The target was the phosphoribulokinase/uridine kinase domain-containing protein from Eubacteriales.

Target sequence: MKNTVIIGIAGGSAGGKSTFAKALSENIENSLVISMDSYFKNENDRRCITSPVKADKMYRDDNHPTSFDISKMAEDIRTAADSRQYRVIIAEGLLTLWSDEILPLLDLKIFVDCRSDERIVRRLRRNMTWGLSFDEIANVYLDMVRFRHDAYVEPTKWKSDIIVNGSGDITHAVEMIRSYVEKIHEA

Starting binder: QEELRKLFRVIFYFKDKKTGEWSQTPLEFLANSEERLRPLAENFISFIKTSKRFKELYPDAKFEIEYR

Structure prediction before any mutation:
């Protein structure tokens, strides 16, 4: 008999999914967050491809499924659930609801929706703290990232059970979901 | 062949502690039929209303179901 609830959280880059997952986990005892960001393949194993809109530009395809060890993430989710150490496992990542290996594991599927204009602003602020220039961030977004989002992330919104607005203050949405999860775990 | 999924909102109304004004937070749910939408919305609200922590944080909260 399964004792652990497995929650999948997906959404676009800088759209609030990591913040939502962290806030949710902080309000649930014995929870574990497994982030897809921890499953990036090594830099040399992530392909570079030509931009869909600029024939002379190539970018590392970091938002494509082939850039992540998704099978390892699915295995780690299963191992954590089988350990019976956790009341809740939160599997968080931009491609969490895309993966045919992860989807069957999920008891609840959440998509954190955020307008693309807000996501690019948030992405600029975040990535500039990493030392990247405005133009570096803007160009990779316009030339590559948004197309991967539209192809692999946004359509998975409709595979979710619940869509959360990731713009603005998420505190109340977090509490609603936490309260719901607490009660379905008791039932 | 388009898969028709229906959305509904559970709109949570709460009194903002800083301003004293009513605010709202919607959550949107997906189901494949109207027959499944209503029980899903009602169960979600029912579960939240029984949470002691939620009641302590939002004693005056109200919920509305909006179909889309």
């Amino acid at each position: 008999m399964k004792n652990t609830v497995i929650i999948g959280i997906a959404g676009g880059s800088a759209g609030g999914k990591s913040t939502f997952a962290k806030a949710l986990s902080e309000n649930i005892e014995n929870s574990l967050v497994i982030s897809m960001d921890s499953y990036f393949k090594n830099e040399n194993d992530r392909r570079c491809i030509t931009s869909p809109v600029k024939a002379d530009k190539m970018y590392r395809d970091d938002n494509h499924p082939t850039s992540f060890d998704i099978s390892k993430m699915a295995e780690d989710i299963r191992t954590a659930a089988d350990s019976r150490q956790y009341r809740v496992i939160i599997a968080e990542g931009l491609l969490t609801l895309w993966s045919d290996e992860i989807l069957p594991l999920l008891d609840l599927k959440i998509f954190v929706d955020c307008r693309s204009d807000e996501r690019i602003v948030r992405r600029l602020r975040r990535n500039m703290t990493w030392g990247l220039s405005f133009d570096e961030i803007a160009n990779v977004y316009l030339d590559m990232v948004r197309f991967r989002h539209d192809a692999y992330v946004e359509p998975t919104k409709w595979k979710s059970d619940i869509i959360v607005n990731g713009s603005g203050d998420i505190t109340h949405a977090v509490e609603m979901i936490r309260s719901y999860v607490e009660k379905i775990h008791e039932a | 062949q388009e898969e028709l999924r229906k959305l509904f909102r559970v709109i949570f109304y709460f009194k903002d502690k800083k301003t004293g004004e009513w605010s709202q937070t919607p959550l949107e749910f997906l189901a494949n039929s109207e027959e499944r939408l209503r029980p899903l919305a009602e169960n979600f609200i029912s579960f939240i209303k029984t949470s002691k922590r939620f009641k302590e944080l939002y004693p005056d909260a109200k919920f509305e179901i909006e179909y889309r």

None of these binders was made or assayed, so every structure and binding effect described is a prediction.

## Mutant 1

The binder mutations L27V, S51Q and F54W together scored below the starting design, which remained the incumbent. On the binder's second strand, L27 had nestled among target I162, V164, A173, M176 and I177, whereas valine met only target H172. Q51 lost serine's hydrogen bond to target E182, and W54 left target M176 and S179. The binder also docked differently, making these losses hard to assign to any one mutation.

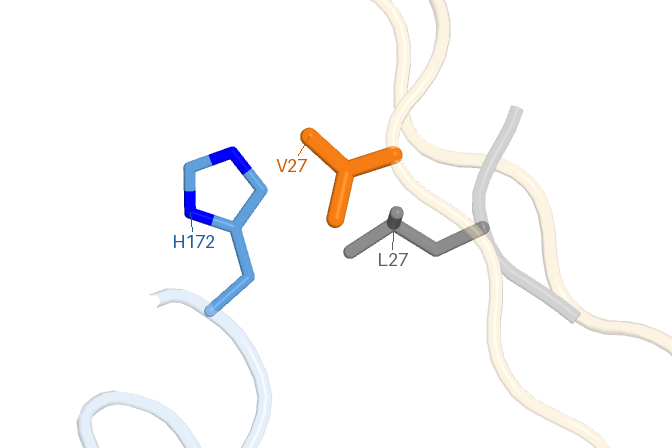
L27V near target H172, with the old binder overlaid on the new pose (old side chain gray, new orange, target blue). Throughout, dashed lines are the polar contacts of just the one model drawn; a bond that most other predictions lack is treated as absent in the text.

## Mutant 2

Q1N, S23I, E28Q and F47L were predicted to stabilize the complex, and this mutant became the incumbent. On the binder's first helix, L47 still lay against target Y180 and K183 but no longer reached I184. Q28 preserved the backbone hydrogen bond to target I163, while positions 1 and 23 had no lasting contact before or after. The contacts did not explain the gain.

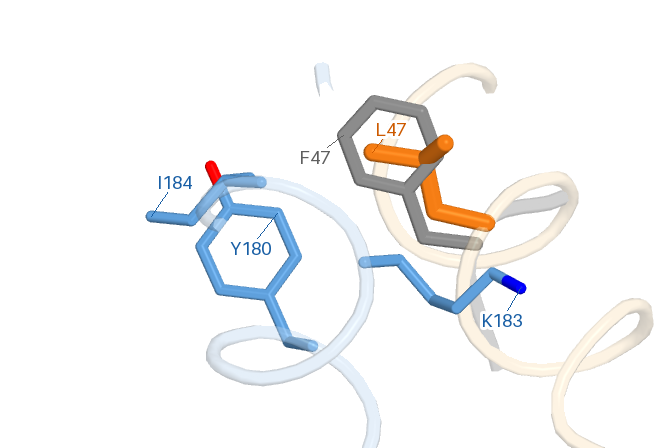
F47L beside target Y180, K183 and I184.

## Mutant 3

Combining T25V, L30I, S51E and L57K gave a design inferior by the score, and it was dropped. In a binder loop, E51 replaced serine's hydrogen bonds to target R178 and E182 with a salt bridge to R178 and broader packing, but approached the like-charged target E175. K57 lost leucine's contact with E175, V25 lost target A173, and I30 lost target W158. These losses may have outweighed the new bridge.

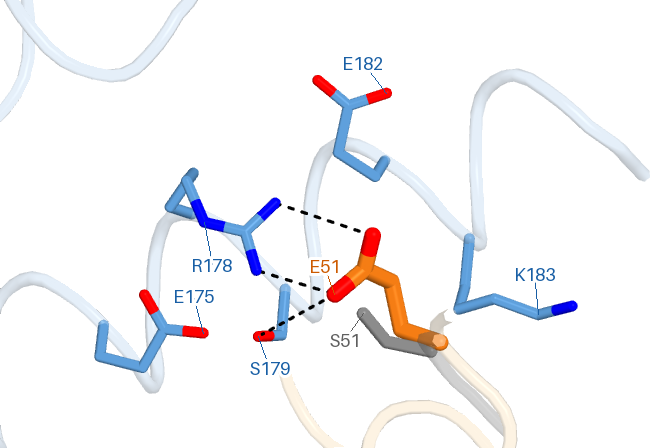
S51E among target E175, R178, S179, E182 and K183.

## Mutant 4

With E3Y and A41V, the design scored above the incumbent and replaced it. Neither position, in the opening loop and first helix respectively, consistently touched the target before or after. Elsewhere, binder L7 gained contact with target I163, and binder F14 and T25 with target M176, so the benefit may have been indirect.

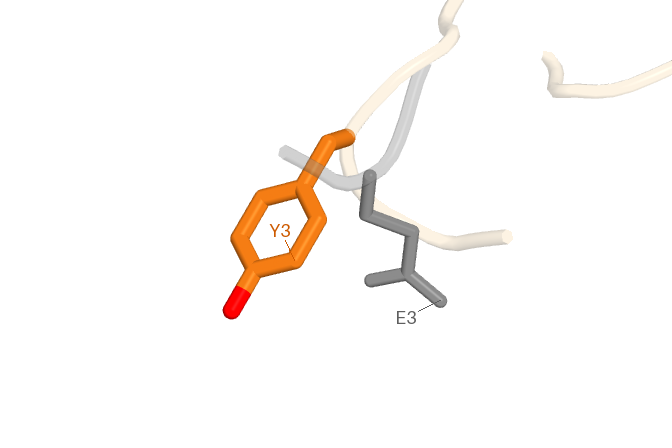
E3Y, with no target residue near enough to draw.

## Mutant 5

F12L, F44M and L57M were predicted to destabilize the complex greatly and were discarded. From the first helix, F44 had spanned target I162, M176, I177 and Y180; methionine retained only Y180. L12 still met target M176, and M57 still met target E175. The likeliest cost was therefore at position 44, where a flexible chain replaced a broad ring suited to a hydrophobic patch.

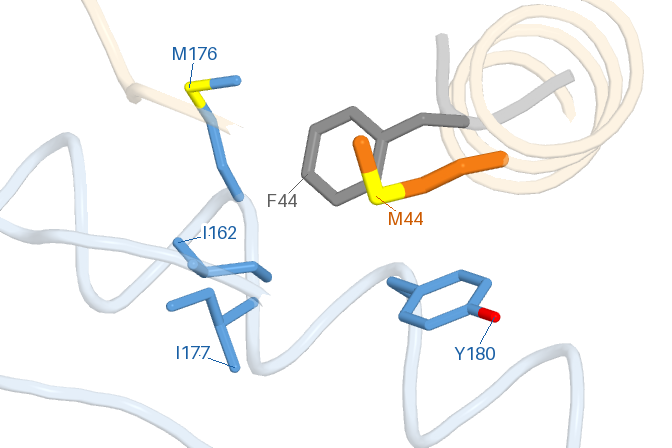
F44M with target I162, M176, I177 and Y180.

## Mutant 6

T25V, L30I and S51E, this time without L57K, proved superior by the score and were carried forward. V25 added target A173 to its contacts with H172 and M176, and I30 held on to target W158 and I163. E51 again traded hydrogen bonds for a salt bridge to target R178 and packing against S179, E182 and K183. This cast suspicion on L57K in mutant 3, although the incumbent had also changed in between.

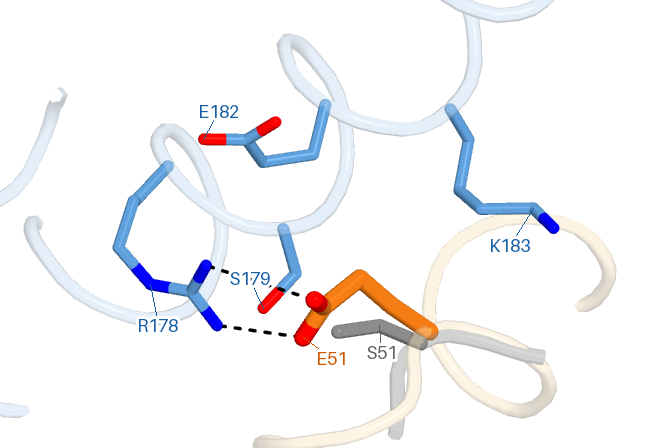
S51E facing target R178, S179, E182 and K183.

## Mutant 7

A mutant bearing R5F, F14Y and L57R scored below the incumbent and was set aside. On the second helix, R57 formed a salt bridge with target E175, which leucine had only grazed. On the first strand, Y14 hydrogen-bonded to target H172 but gave up M176, while F5 lost arginine's hydrogen bond to the backbone of target W158. New polar interactions must pay for displacing water, and these may not have offset the losses.

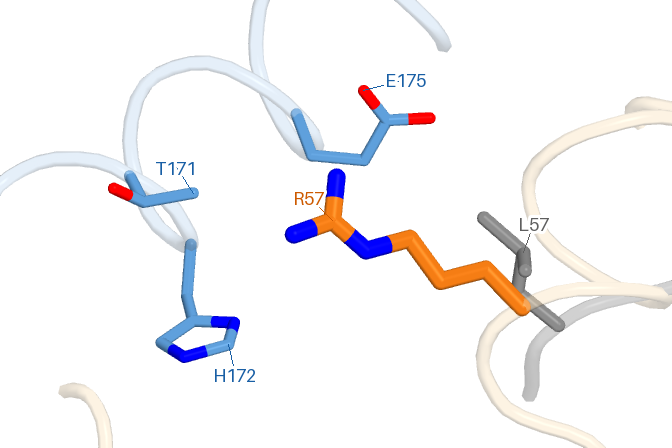
L57R near target T171, H172 and E175.

## Mutant 8

F14V, I30Y and L47V were far inferior by the score, leaving the incumbent in place. V14 touched target H172 instead of M176. Y30 kept target W158 and gained a backbone hydrogen bond to D161, but both it and binder Q28 stopped packing against target I163. V47 kept leucine's partners, so poorer coverage of target M176 and I163 was a plausible cause.

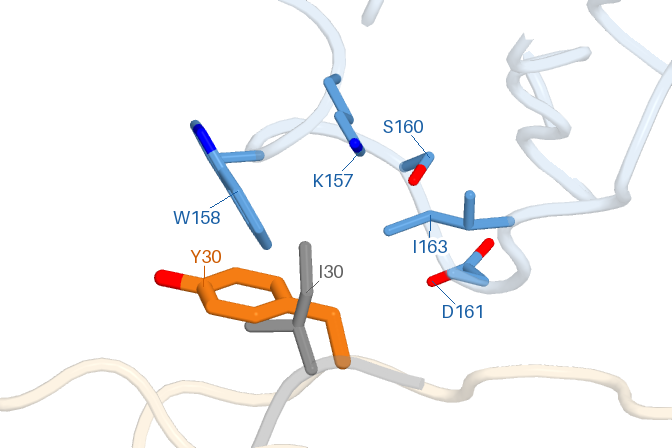
I30Y alongside target K157, W158, S160, D161 and I163.

## Mutant 9

Together, F12H, E51K and F54I scored far below the incumbent and were rejected. The mutant could not be placed reliably on the target, so its contacts were unknown. Previously, F12 had touched target M176, F54 had touched target S179, and E51 had paired with target R178. Putting a positive charge near that arginine, or a polar ring near the methionine, may have hurt.

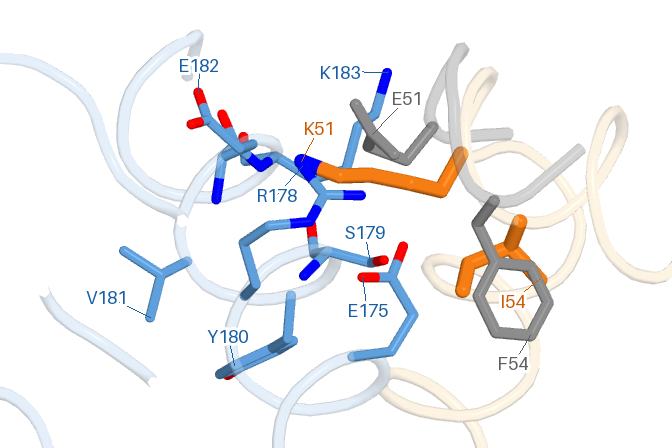
E51K and F54I overlaid on the earlier design's pose, near target E175 and R178 through K183.

## Mutant 10

E2P and I48V scored about level with the incumbent, which was retained. Position 2 stayed clear of the target. On the first helix, the shorter V48 lost target S179 but kept M176 and Y180, suggesting that these hydrophobic contacts mattered more.

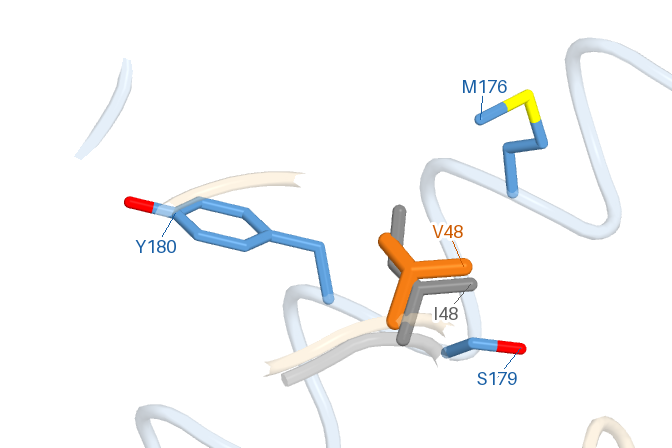
I48V against target M176, S179 and Y180.

## Mutant 11

The set F12L, Q28M, F54Y and L57F was predicted to destabilize the complex severely and was not kept. L12 and M28 preserved their predecessors' contacts. Y54 shifted from target S179 to M176, F57 lost a faint contact with target E175, and binder R53 lost its hydrogen bond to target N27 and its packing against target R178. The bulkier residues may have unsettled the second helix.

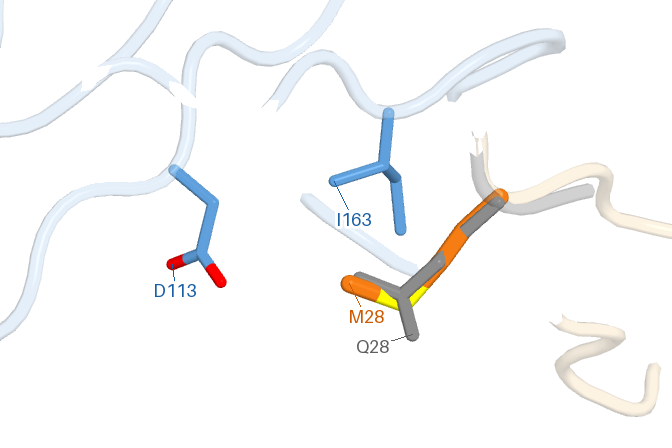
Q28M beside target D113 and I163.

## Mutant 12

F14K, L57K and Y58F produced a design far inferior by the score, and the incumbent stood. No trustworthy bound arrangement emerged, leaving only the old contacts as clues. F14 had rested on target M176, L57 had brushed target E175, and Y58 had leaned on target H172. Burying a charged lysine beside the methionine could have been costly.

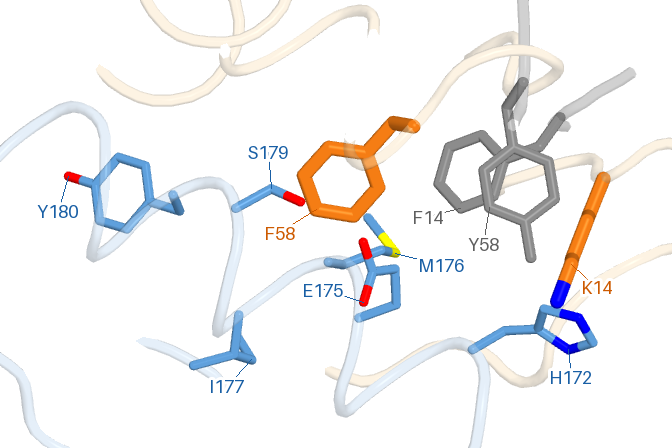
Y58F and F14K superimposed on the earlier design's pose, with target residues including H172, E175 and M176.

## Mutant 13

With K6L, F44A, E51T and R53K, the binder scored far below the incumbent and went no further. A44 lost target I162 and M176, keeping only Y180, and neutral T51 lost the salt bridge to target R178. K53 preserved arginine's polar interactions, and L6 shed only a glancing contact with target W158. As in mutant 5, removing the ring at position 44 was a leading suspect.

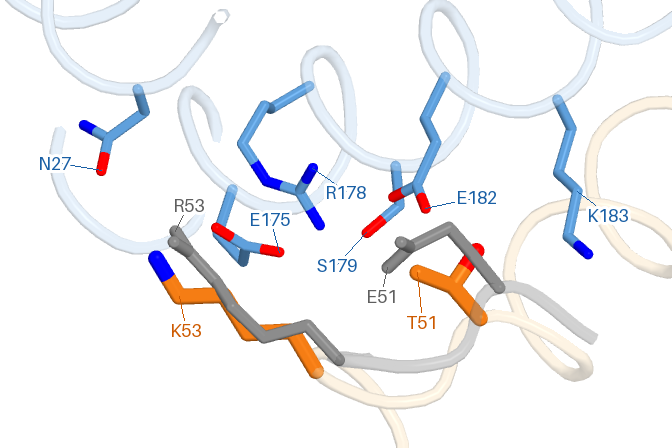
E51T and R53K with target N27, E175, R178, S179, E182 and K183.

## Mutant 14

F14L, L27F and I45F were predicted to stabilize the complex, giving a new incumbent. F27 kept target I162, V164 and M176 and extended to A173 and I177. F45 reached target M176, which isoleucine had not, and L14 stayed in touch with it. Binder F44 meanwhile exchanged target M176 for I177. The added rings probably filled this hydrophobic patch more completely, though no mutation was tried alone.

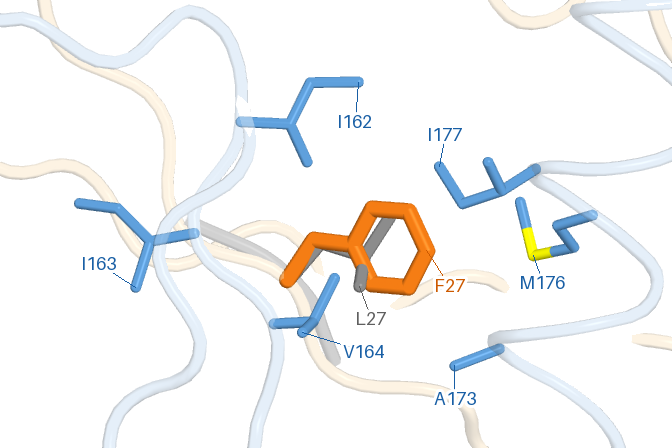
L27F among target I162, I163, V164, A173, M176 and I177.

## Mutant 15

F12L, E51D and L57K were inferior by the score and were not adopted. L12 and D51 retained the old contacts, and K57 even added a salt bridge to target E175. However, binder L14 and V25 lost target M176, and binder F27 lost target V164. Looser central packing may have outweighed the peripheral gains.

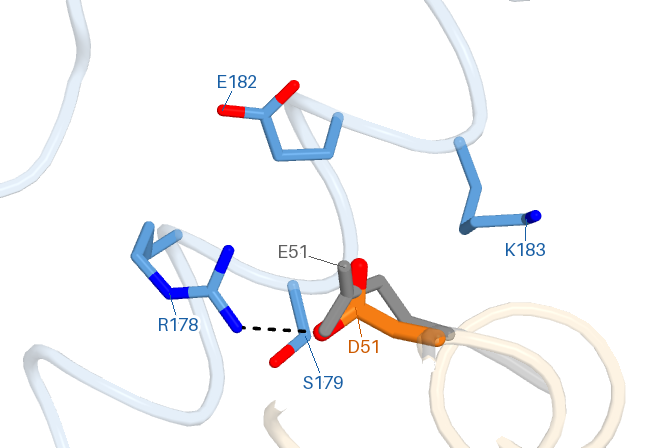
E51D next to target R178, S179, E182 and K183.

## Mutant 16

The pair F54Y and Y58M scored far below the incumbent, which stayed. Y54 moved from target S179 to E175 and M176, while M58 lost tyrosine's contact with target H172. Binder L14 and F45 also left target M176, although binder F44 regained it. Both the missing ring at position 58 and this rearrangement may have contributed.

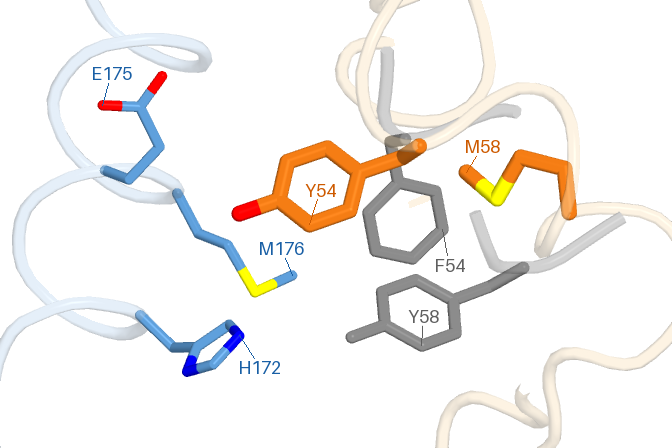
F54Y and Y58M near target H172, E175 and M176, with the old binder overlaid on the new pose.

## What the predictions favored

The best design was mutant 14, which also carried the mutations of mutants 2, 4 and 6 and scored far above the starting binder.

Final binder: NEYLRKLFRVIFYLKDKKTGEWIQVPFQFIANSEERLRPLVENFFSLIKTEKRFKELYPDAKFEIEYR

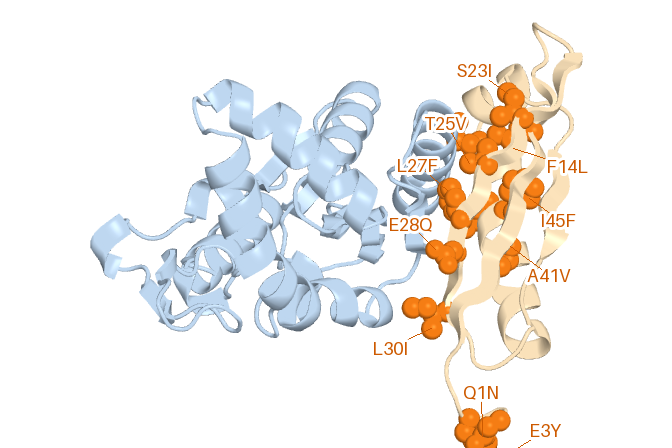
The whole final complex, with the target pale blue, the binder pale orange and side chains that differ from the start as orange spheres.

The predictions favored thorough hydrophobic coverage of target M176 and nearby I162, V164, A173, I177 and Y180. The binder supplied this with phenylalanines at positions 12, 27, 29, 44 and 45 and aliphatic side chains at 14, 25, 47 and 48. Its second strand also paired with target I163 through the backbone of Q28, while binder I30 covered target W158 and I163.

At the rim, the favored design matched charges, with binder E51 against target R178 and binder R53 against target E175. It also kept binder R5 hydrogen-bonded to the backbone of target W158, and binder Y58 against target H172.

The predictions argued against shrinking binder F44, placing polar residues at binder positions 12 or 14, and replacing binder F12, F54, L57 or Y58, although all these changes came in combinations. An extra salt bridge to target E175 did not rescue mutants that lost packing elsewhere.